# Side-chain requirements of an antibody Fv against an Aurantimonas cupin

The binder covers a patch of strands and adjoining loops on a cupin domain-containing protein from Aurantimonas, where nonpolar side chains lie among polar and charged ones. Every structure and binding outcome described here is predicted, and none is measured.

Target sequence: MLIKDHNDGVLEKWRDGVMTQMRVSAVTGAHQICVFEQWCEKGLGAPTHHHAVEEILEVMGGTAEIHVGSETVVVTANQSVLIPAGARHGFRNVGDDILHVRATIASPIFEGRYEDESEQTRRWVPEF

Starting Fv: VH: QVQLQESGPGLVKPSQTLSLTCSFSGFSFTDYDVFIGWIRQPSGKGLEWLAYIYYNDKKNYNPSLKSRLTISKDTSKNQVSLKITSVTAADTAVYFCARNFLPALRYWGQGTLVTVSS VL: DIQMTQSTSSLSASVGDRVTITCRASQRINKKLAWYQQKPGKAVKLLIYYAGYLVSGVPSRFSGSGSGTDYTLTISSLQQEDFATYFCQQGYKNPWTFGQGTKLEIK

Backbone model:
Amino acid sequence: MLIKDHNDGVLEKWRDGVMTQMRVSAVTGAHQICVFEQWCEKGLGAPTHHHAVEEILEVMGGTAEIHVGSETVVVTANQSVLIPAGARHGFRNVGDDILHVRATIASPIFEGRYEDESEQTRRWVPEF
Amino acid sequence: QVQLQESGPGLVKPSQTLSLTCSFSGFSFTDYDVFIGWIRQPSGKGLEWLAYIYYNDKKNYNPSLKSRLTISKDTSKNQVSLKITSVTAADTAVYFCARNFLPALRYWGQGTLVTVSS
Amino acid sequence: DIQMTQSTSSLSASVGDRVTITCRASQRINKKLAWYQQKPGKAVKLLIYYAGYLVSGVPSRFSGSGSGTDYTLTISSLQQEDFATYFCQQGYKNPWTFGQGTKLEIK
């Protein structure tokens, strides 16, 4: 049984105004899932992308506008959105405070395909 | 706009209890891992962490002062309070409240001066 | 407690100078190090967190670096508004502790 203290995790810059921190992934010994958290400045978040696996996107704090397929919803703390495998999705911070989200993905590492060709595929190997 | 504002008595007599209030806006104190803490600064000196309280009511105190400190929150009023018992002249300082962002304090109040004098 | 030491309490510089302020922790703090700016009569302002990440809206002339026990704040071209007191702070272990400050004064 592996115990990981999140205080020992490494904070990484995901993109301008978006910070990320791995909680569980292949780097920590997971074979089937990863969990990571992100902190997003106002207006920022994730551009539209998709991946072959399910995701649960939970808002931990602040306010997110989340789109999945053609649907758009506003989500606040203590709420989550299930993103079906293969669905187009993204989110942005629409609140006044930093947006804090947690993503659980049915893959041991994040790999996604973005609609913007400048970021077509992103595969993340977290720092450990 | 995330904002914090301290209020306090200005003047307190030795041996009495100092009470401070931090009023905040622009975020929910139910958000995950949010805490508000108290920091003080005696005139011409550095900053000293006193206590902080998390969204879920978890509390941490500076161990050297713990016996004299009580921190609490009132989520219905968007307030966090700090009490310091048995004050002396050494407790004269500017008192700040601040809210975290990761392992740092991103949002600060302007501070309120408290003088302990007879 | 983790002691944070800023070996220089006061530093004189001119507008346009490159300035470096140092901070040493009594033990390793895993980059859980923040830098603050304080001006008289003003709220304390967070400049840098996690040793080197700049808070949105802070001018790019500010930068931070370091690891282990040794950390620095650098101002690449000092401006008139940068004259202030600068504090470091560790956020690795309770209680969170601050350096004693470095006052940056006009030469």
């Amino acid at each position: 049984m592996l115990i990981k203290d999140h205080n020992d995790g490494v904070l990484e810059k995901w993109r301008d105004g978006v910070m990320t921190q791995m909680r569980v992934s292949a780097v920590t010994g997971a074979h089937q899932i990863c969990v990571f958290e992100q902190w997003c400045e106002k207006g920022l978040g994730a551009p539209t992308h998709h991946h072959a696996v399910e995701e649960i996107l939970e808002v931990m704090g602040g306010t997110a506008e989340i789109h999945v397929g053609s649907e758009t919803v506003v989500v606040t703390a203590n709420q989550s959105v299930l993103i079906p495998a293969g669905a187009r999705h993204g989110f942005r911070n629409v609140g006044d405070d930093i947006l804090h989200v947690r993503a659980t993905i049915a893959s041991p590492i994040f790999e996604g395909r973005y609609e913007d060709e400048s970021e077509q595929t992103r595969r993340w190997v977290p720092e450990f | 706009q995330v904002q914090l504002q301290e209020s306090g008595p200005g003047l307190v007599k030795p041996s009495q209890t100092l009470s401070l209030t931090c009023s905040f806006s622009g975020f929910s104190f139910t958000d995950y891992d949010v805490f508000i803490g108290w920091i003080r600064q005696p005139s011409g000196k550095g900053l000293e962490w006193l206590a902080y309280i998390y969204y879920n009511d978890k509390k941490n105190y500076n161990p050297s002062l713990k016996s004299r400190l009580t921190i609490s929150k009132d989520t219905s009023k968007n307030q966090v309070s700090l009490k310091i018992t048995s004050v002396t002249a050494a407790d004269t300082a500017v008192y700040f409240c601040a809210r975290n962002f990761l392992p740092a304090l991103r949002y600060w109040g302007q501070g309120t001066l408290v003088t302990v004098s007879s | 407690d983790i002691q944070m030491t800023q070996s220089t309490s006061s530093l004189s510089a001119s507008v346009g100078d490159r300035v470096t302020i140092t901070c040493r922790a009594s033990q390793r703090i895993n980059k859980k190090l923040a830098w603050y700016q304080q001006k008289p009569g003003k709220a304390v302002k967070l400049l840098i967190y996690y040793a080197g990440y700049l808070v949105s809206g802070v001018p790019s002339r500010f930068s931070g670096s370091g690891s282990g026990t040794d950390y620095t704040l650098t101002i690449s071209s000092l401006q008139q508004e940068d004259f202030a007191t600068y504090f470091c702070q560790q956020g690795y272990k309770n209680p969170w502790t601050f350096g004693q400050g470095t006052k940056l004064e006009i030469k």

The prefixes H: and L: mark the binder's heavy and light chains, and unprefixed residues belong to the target. Numbering runs sequentially along each chain and follows no antibody scheme. Each round modifies the working design, the best so far.

## 1. H:Tyr32, L:Asn30 and L:Lys32

The first round puts arginine in place of H:Tyr32, tyrosine in place of L:Asn30 and leucine in place of L:Lys32. In CDR-H1, H:Tyr32 rests against Met60 and His100 and shares a backbone hydrogen bond with Met60. In CDR-L1, L:Asn30 grazes Asn7, Asp8 and Gly9, while L:Lys32 hydrogen-bonds to Asn7.

The combination is strongly disfavored by the calculation and is discarded. No reliable pose emerges, so lost aromatic packing and lost hydrogen bonding remain only possible causes.

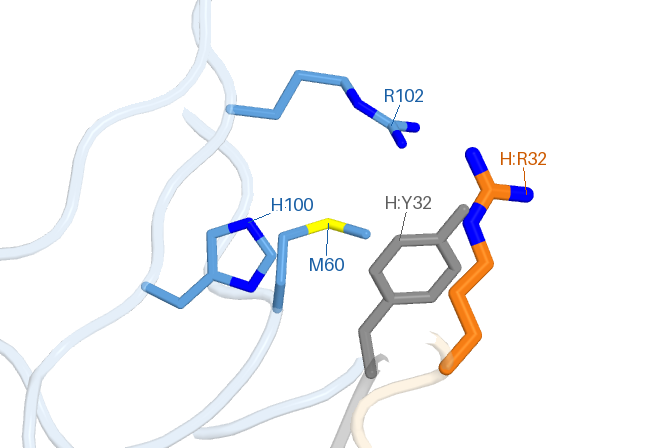
Arginine (orange) in place of H:Tyr32 (gray), with the target's Met60, His100 and Arg102 (blue). These views use one predicted model apiece and draw its polar contacts as dashes; the text counts only contacts that most of the models share.

## 2. L:Tyr50

Glutamine goes in place of L:Tyr50, a CDR-L2 residue that lies against Leu11 and hydrogen-bonds to its backbone.

The variant is expected to be a weaker binder and is set aside. Glutamine still touches Leu11 but loses the hydrogen bond, and L:Lys32 trades the Asn7 side chain for the Gly9 backbone. A flexible amide probably covers leucine less well than a ring.

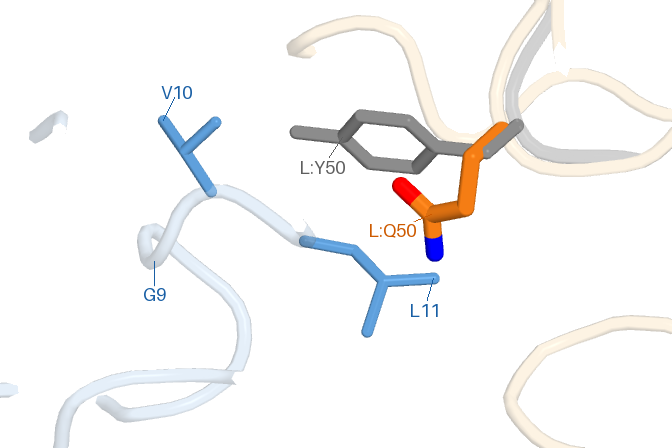
Glutamine in place of L:Tyr50, with Gly9, Val10 and Leu11.

## 3. H:Phe29 and L:Tyr53

This round tries methionine in place of H:Phe29 and phenylalanine in place of L:Tyr53. The former position, in CDR-H1, has no steady target contact. L:Tyr53, in CDR-L2, covers Leu11 and Met19 and hydrogen-bonds to the Leu11 backbone.

The pair is predicted to be advantageous and enters the working design. H:Met29 stays off the target, while L:Phe53 keeps the packing without the hydrogen bond. This nonpolar patch may not repay the burial of a hydroxyl, although either swap could supply the gain.

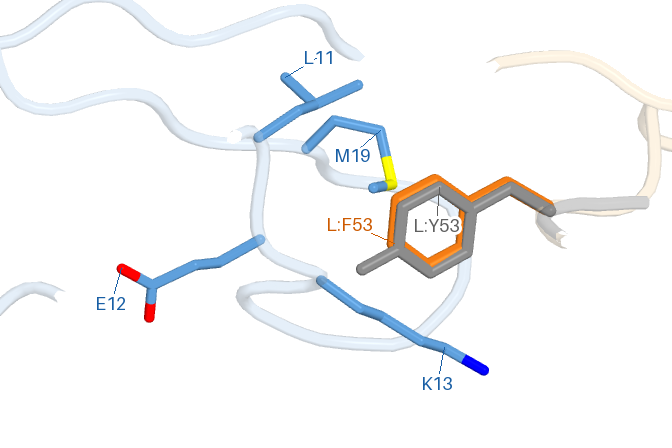
Phenylalanine in place of L:Tyr53, with Leu11, Glu12, Lys13 and Met19.

## 4. H:Tyr32, H:Arg99 and L:Asn30

Tryptophan in place of H:Tyr32, against Met60 and His100, accompanies glutamate in place of H:Arg99 and isoleucine in place of the peripheral L:Asn30. H:Arg99, in CDR-H3, forms a salt bridge with Asp97.

These swaps are predicted to be severely damaging and are dropped. The complex cannot be modelled with confidence. Repulsion between glutamate and Asp97 is plausible, but so is crowding by tryptophan.

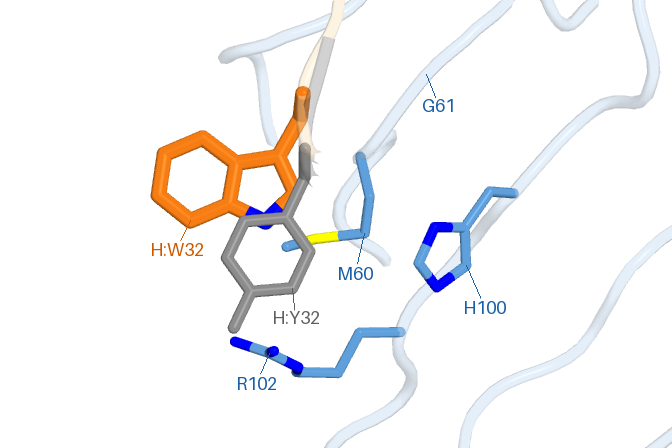
Tryptophan in place of H:Tyr32, laid onto the earlier design's pose, with Met60, Gly61, His100 and Arg102.

## 5. H:Arg106

Glycine is tried in place of H:Arg106, which reaches from CDR-H3 to form a salt bridge with Glu41 and lean on Ile98.

A far weaker binder is expected, so arginine stays. Glycine makes no lasting contact, and packing also lapses between H:Phe27 and Asp97, H:Phe101 and Trp39, and L:Tyr49 and Met19. Arginine appears both to pair charges and to steady the wider interface.

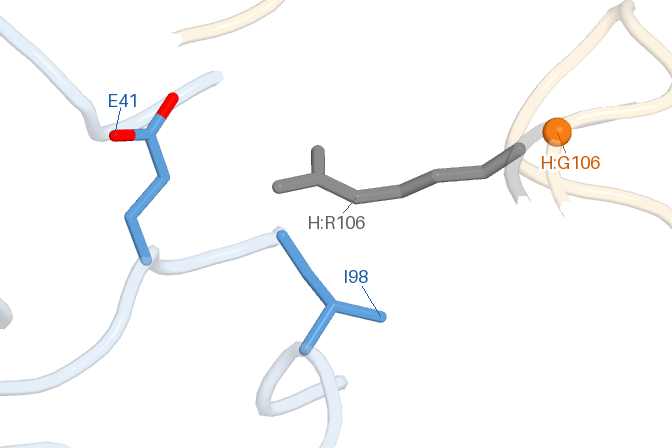
Glycine in place of H:Arg106, with Glu41 and Ile98.

## 6. H:Tyr54, L:Lys31 and L:Gly52

The swaps are lysine in place of H:Tyr54 (CDR-H2), asparagine in place of L:Lys31 (CDR-L1) and glutamate in place of L:Gly52 (CDR-L2). None of the old residues consistently touches the target.

The calculation favors the set, which is carried forward. The new residues make no steady contact either, and L:Tyr50 loses its bond to the Leu11 backbone. The contacts do not explain the gain.

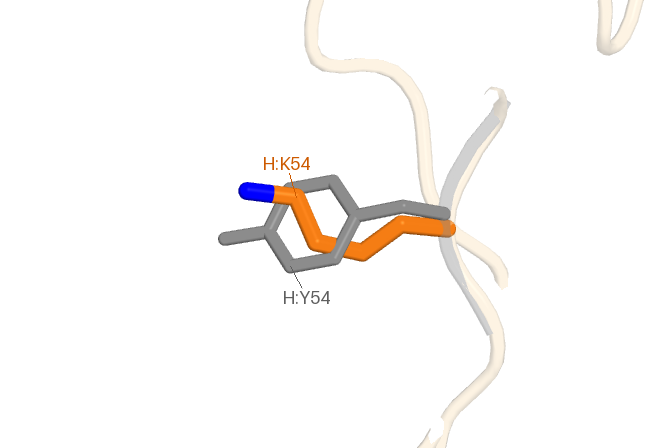
Lysine in place of H:Tyr54, with no target residue near enough to draw.

## 7. H:Tyr107, L:Tyr49 and L:Tyr92

Asparagine stands in place of H:Tyr107, leucine in place of L:Tyr49 and threonine in place of L:Tyr92. H:Tyr107 (CDR-H3) hydrogen-bonds to Asp97 and the Ile98 backbone, L:Tyr49 (framework) covers Leu11 and Met19, and L:Tyr92 (CDR-L3) rests on Asn7.

The variant is heavily disfavored by the calculation, and the tyrosines remain. H:Asn107 and L:Thr92 disengage, L:Leu49 reaches only Met19, and L:Lys32 loses its bond to the Asn7 side chain. The smaller residues probably cannot span the same gaps.

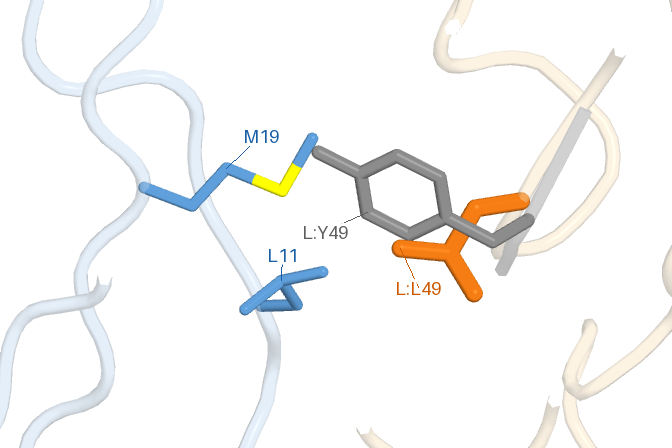
Leucine in place of L:Tyr49, with Leu11 and Met19.

## 8. H:Asp31, H:Phe101 and L:Tyr50

This round puts histidine in place of H:Asp31, threonine in place of H:Phe101 and methionine in place of L:Tyr50. H:Asp31 (CDR-H1) touches Gly61 and hydrogen-bonds to the Gly62 backbone, near the like-charged Asp97. H:Phe101 (CDR-H3) lies against Trp39 and Ile98. L:Tyr50, still on Leu11, now hydrogen-bonds to Gln21 and the Gly9 backbone.

The predicted damage is large, and nothing is kept. Histidine shifts to Met60 and His100, hydrogen-bonding to the latter, while threonine retains only Ile98 and methionine only Leu11. H:Phe27, H:Tyr32 and L:Lys32 also lose contacts. Losing the aromatic rings may outweigh any relief of charge repulsion.

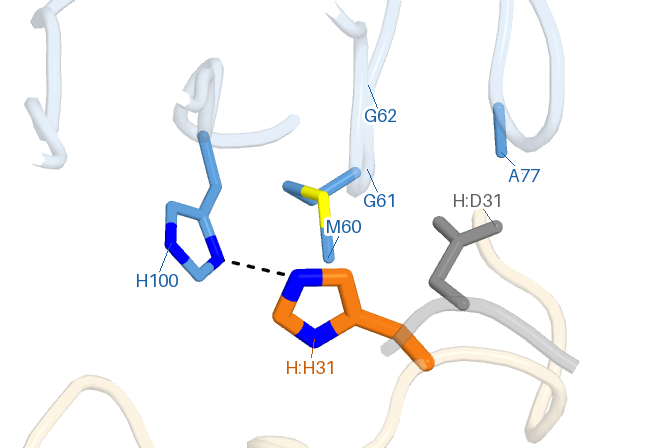
Histidine in place of H:Asp31, with Met60, Gly61, Gly62, Ala77 and His100.

## 9. H:Ala104, L:Glu52 and L:Phe53

Glycine in place of H:Ala104 (CDR-H3) joins lysine in place of L:Glu52 and tyrosine in place of L:Phe53. Of the old residues, only L:Phe53 steadily meets the target, at Leu11 and Met19.

Weaker binding is expected, leaving the working design unchanged. Tyrosine regains its Leu11 hydrogen bond and touches Glu12, but H:Arg106 leaves Ile98. The result fits a preference for phenylalanine, though a looser CDR-H3 or the charge reversal could equally be responsible.

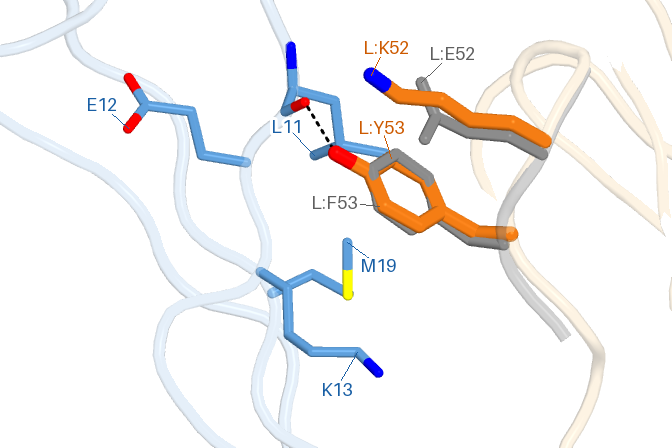
Tyrosine in place of L:Phe53 and lysine in place of L:Glu52, with Leu11, Glu12, Lys13 and Met19.

## 10. H:Asp33

Glycine goes in place of H:Asp33, a CDR-H1 residue without a steady target partner.

The swap is predicted to be tolerated, with essentially no change, and is not adopted. Glycine finds no partner either, suggesting that this side chain contributes little.

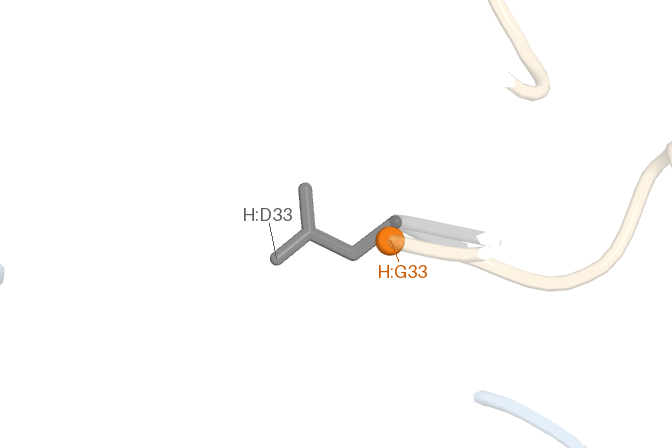
Glycine in place of H:Asp33, with no target residue close enough to show.

## 11. L:Tyr50

Histidine is tried in place of L:Tyr50, which covers Leu11 and hydrogen-bonds to Gly9 and Gln21.

The calculation disfavors the swap, and tyrosine stays. Like glutamine and methionine, histidine keeps the Leu11 contact without hydrogen bonding. A ring alone seems insufficient without tyrosine's reach and hydroxyl.

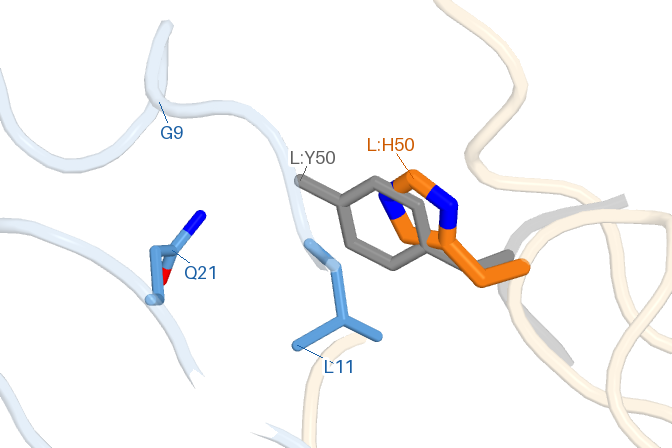
Histidine in place of L:Tyr50, with Gly9, Leu11 and Gln21.

## 12. H:Gly26, H:Phe27 and H:Arg106

The swaps are alanine in place of H:Gly26, leucine in place of H:Phe27 and threonine in place of H:Arg106. In CDR-H1, H:Gly26 brushes Asp96 and Asp97, and H:Phe27 rests on Asp97. H:Arg106 engages Glu41 and Ile98.

This variant is expected to be a much weaker binder and is abandoned. Its placement on the target is uncertain. Given round 5, losing arginine could suffice, although the other swaps may contribute.

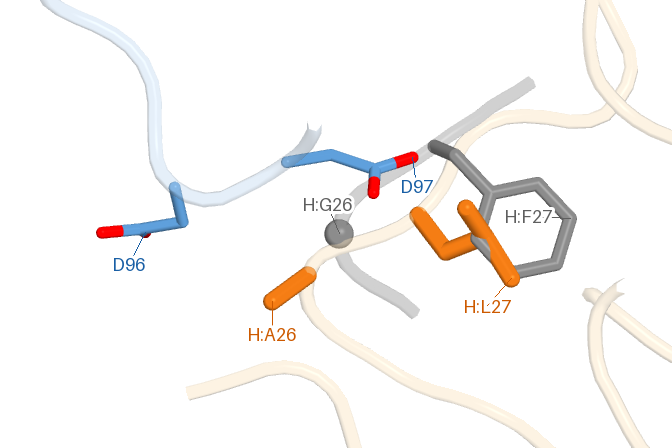
Alanine in place of H:Gly26 and leucine in place of H:Phe27, with Asp96 and Asp97.

## 13. H:Arg99, L:Lys32 and L:Phe53

Histidine stands in place of H:Arg99, alanine in place of L:Lys32 and methionine in place of L:Phe53. The old residues respectively pair with Asp97, hydrogen-bond to Asn7, and cover Leu11 and Met19.

Severe damage is predicted, and the working design stands. There is no dependable pose to inspect, but mostly neutral histidine would probably weaken the salt bridge, and alanine's side chain cannot hydrogen-bond.

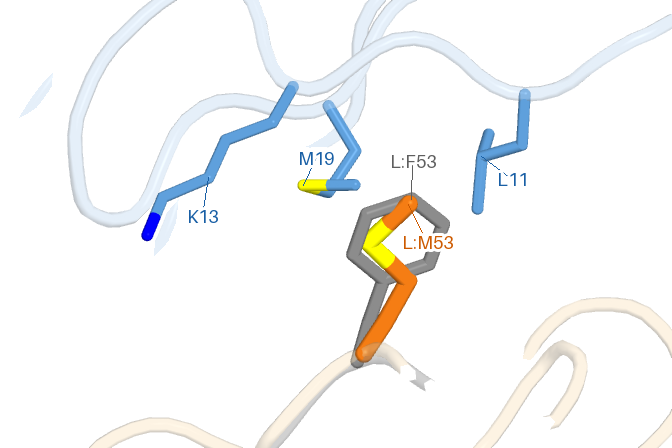
Methionine in place of L:Phe53, laid onto the earlier design's pose, with Leu11, Lys13 and Met19.

## 14. H:Pro103

Alanine goes in place of H:Pro103, a CDR-H3 residue with no persistent target contact.

The swap is favored by the calculation and retained. Alanine also stays off the target, so its contacts offer no explanation. Releasing proline's backbone constraint may help the neighbouring H:Phe101 and H:Leu102 settle.

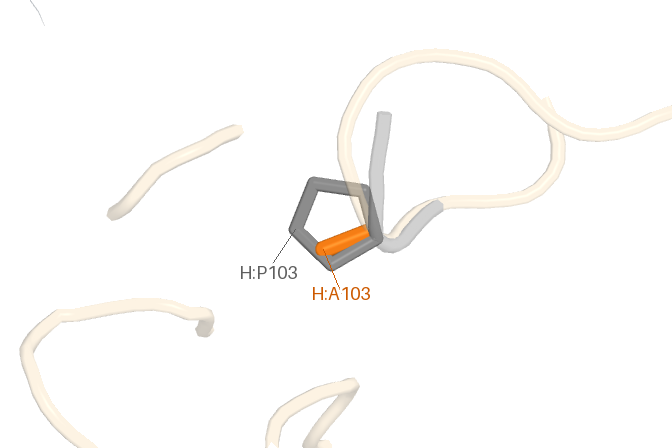
Alanine in place of H:Pro103, with no target residue within drawing range.

## The resulting design and the target's preferences

The best design comes from round 14 and carries H:Met29, H:Lys54, H:Ala103, L:Asn31, L:Glu52 and L:Phe53. It is expected to be a far stronger binder than the starting Fv, and its interface is confidently modelled.

Final Fv: VH: QVQLQESGPGLVKPSQTLSLTCSFSGFSMTDYDVFIGWIRQPSGKGLEWLAYIKYNDKKNYNPSLKSRLTISKDTSKNQVSLKITSVTAADTAVYFCARNFLAALRYWGQGTLVTVSS VL: DIQMTQSTSSLSASVGDRVTITCRASQRINNKLAWYQQKPGKAVKLLIYYAEFLVSGVPSRFSGSGSGTDYTLTISSLQQEDFATYFCQQGYKNPWTFGQGTKLEIK

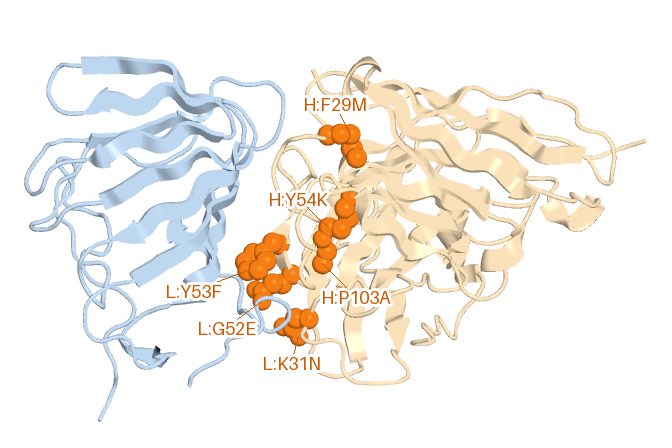
The final complex, with the target pale blue, the binder pale orange and side chains that differ from the start as orange spheres.

The predictions favor arginine at H:106, opposite Glu41, and tyrosine at L:50, against Leu11 and Gln21, both supported by single swaps. Grouped swaps suggest, less firmly, keeping H:Arg99 and H:Tyr107 for Asp97, L:Lys32 and L:Tyr92 for Asn7, and H:Tyr32 for Met60 and His100. The nonpolar surface appears to suit aromatic rings, with H:Phe101 on Trp39 and Ile98, and L:Tyr49 and L:Phe53 on Leu11 and Met19.

The predictions argue against removing the positive charges that face the target's acids or shrinking the contacting aromatics. They favor designs that preserve this core and vary mainly the loop positions outside direct contact.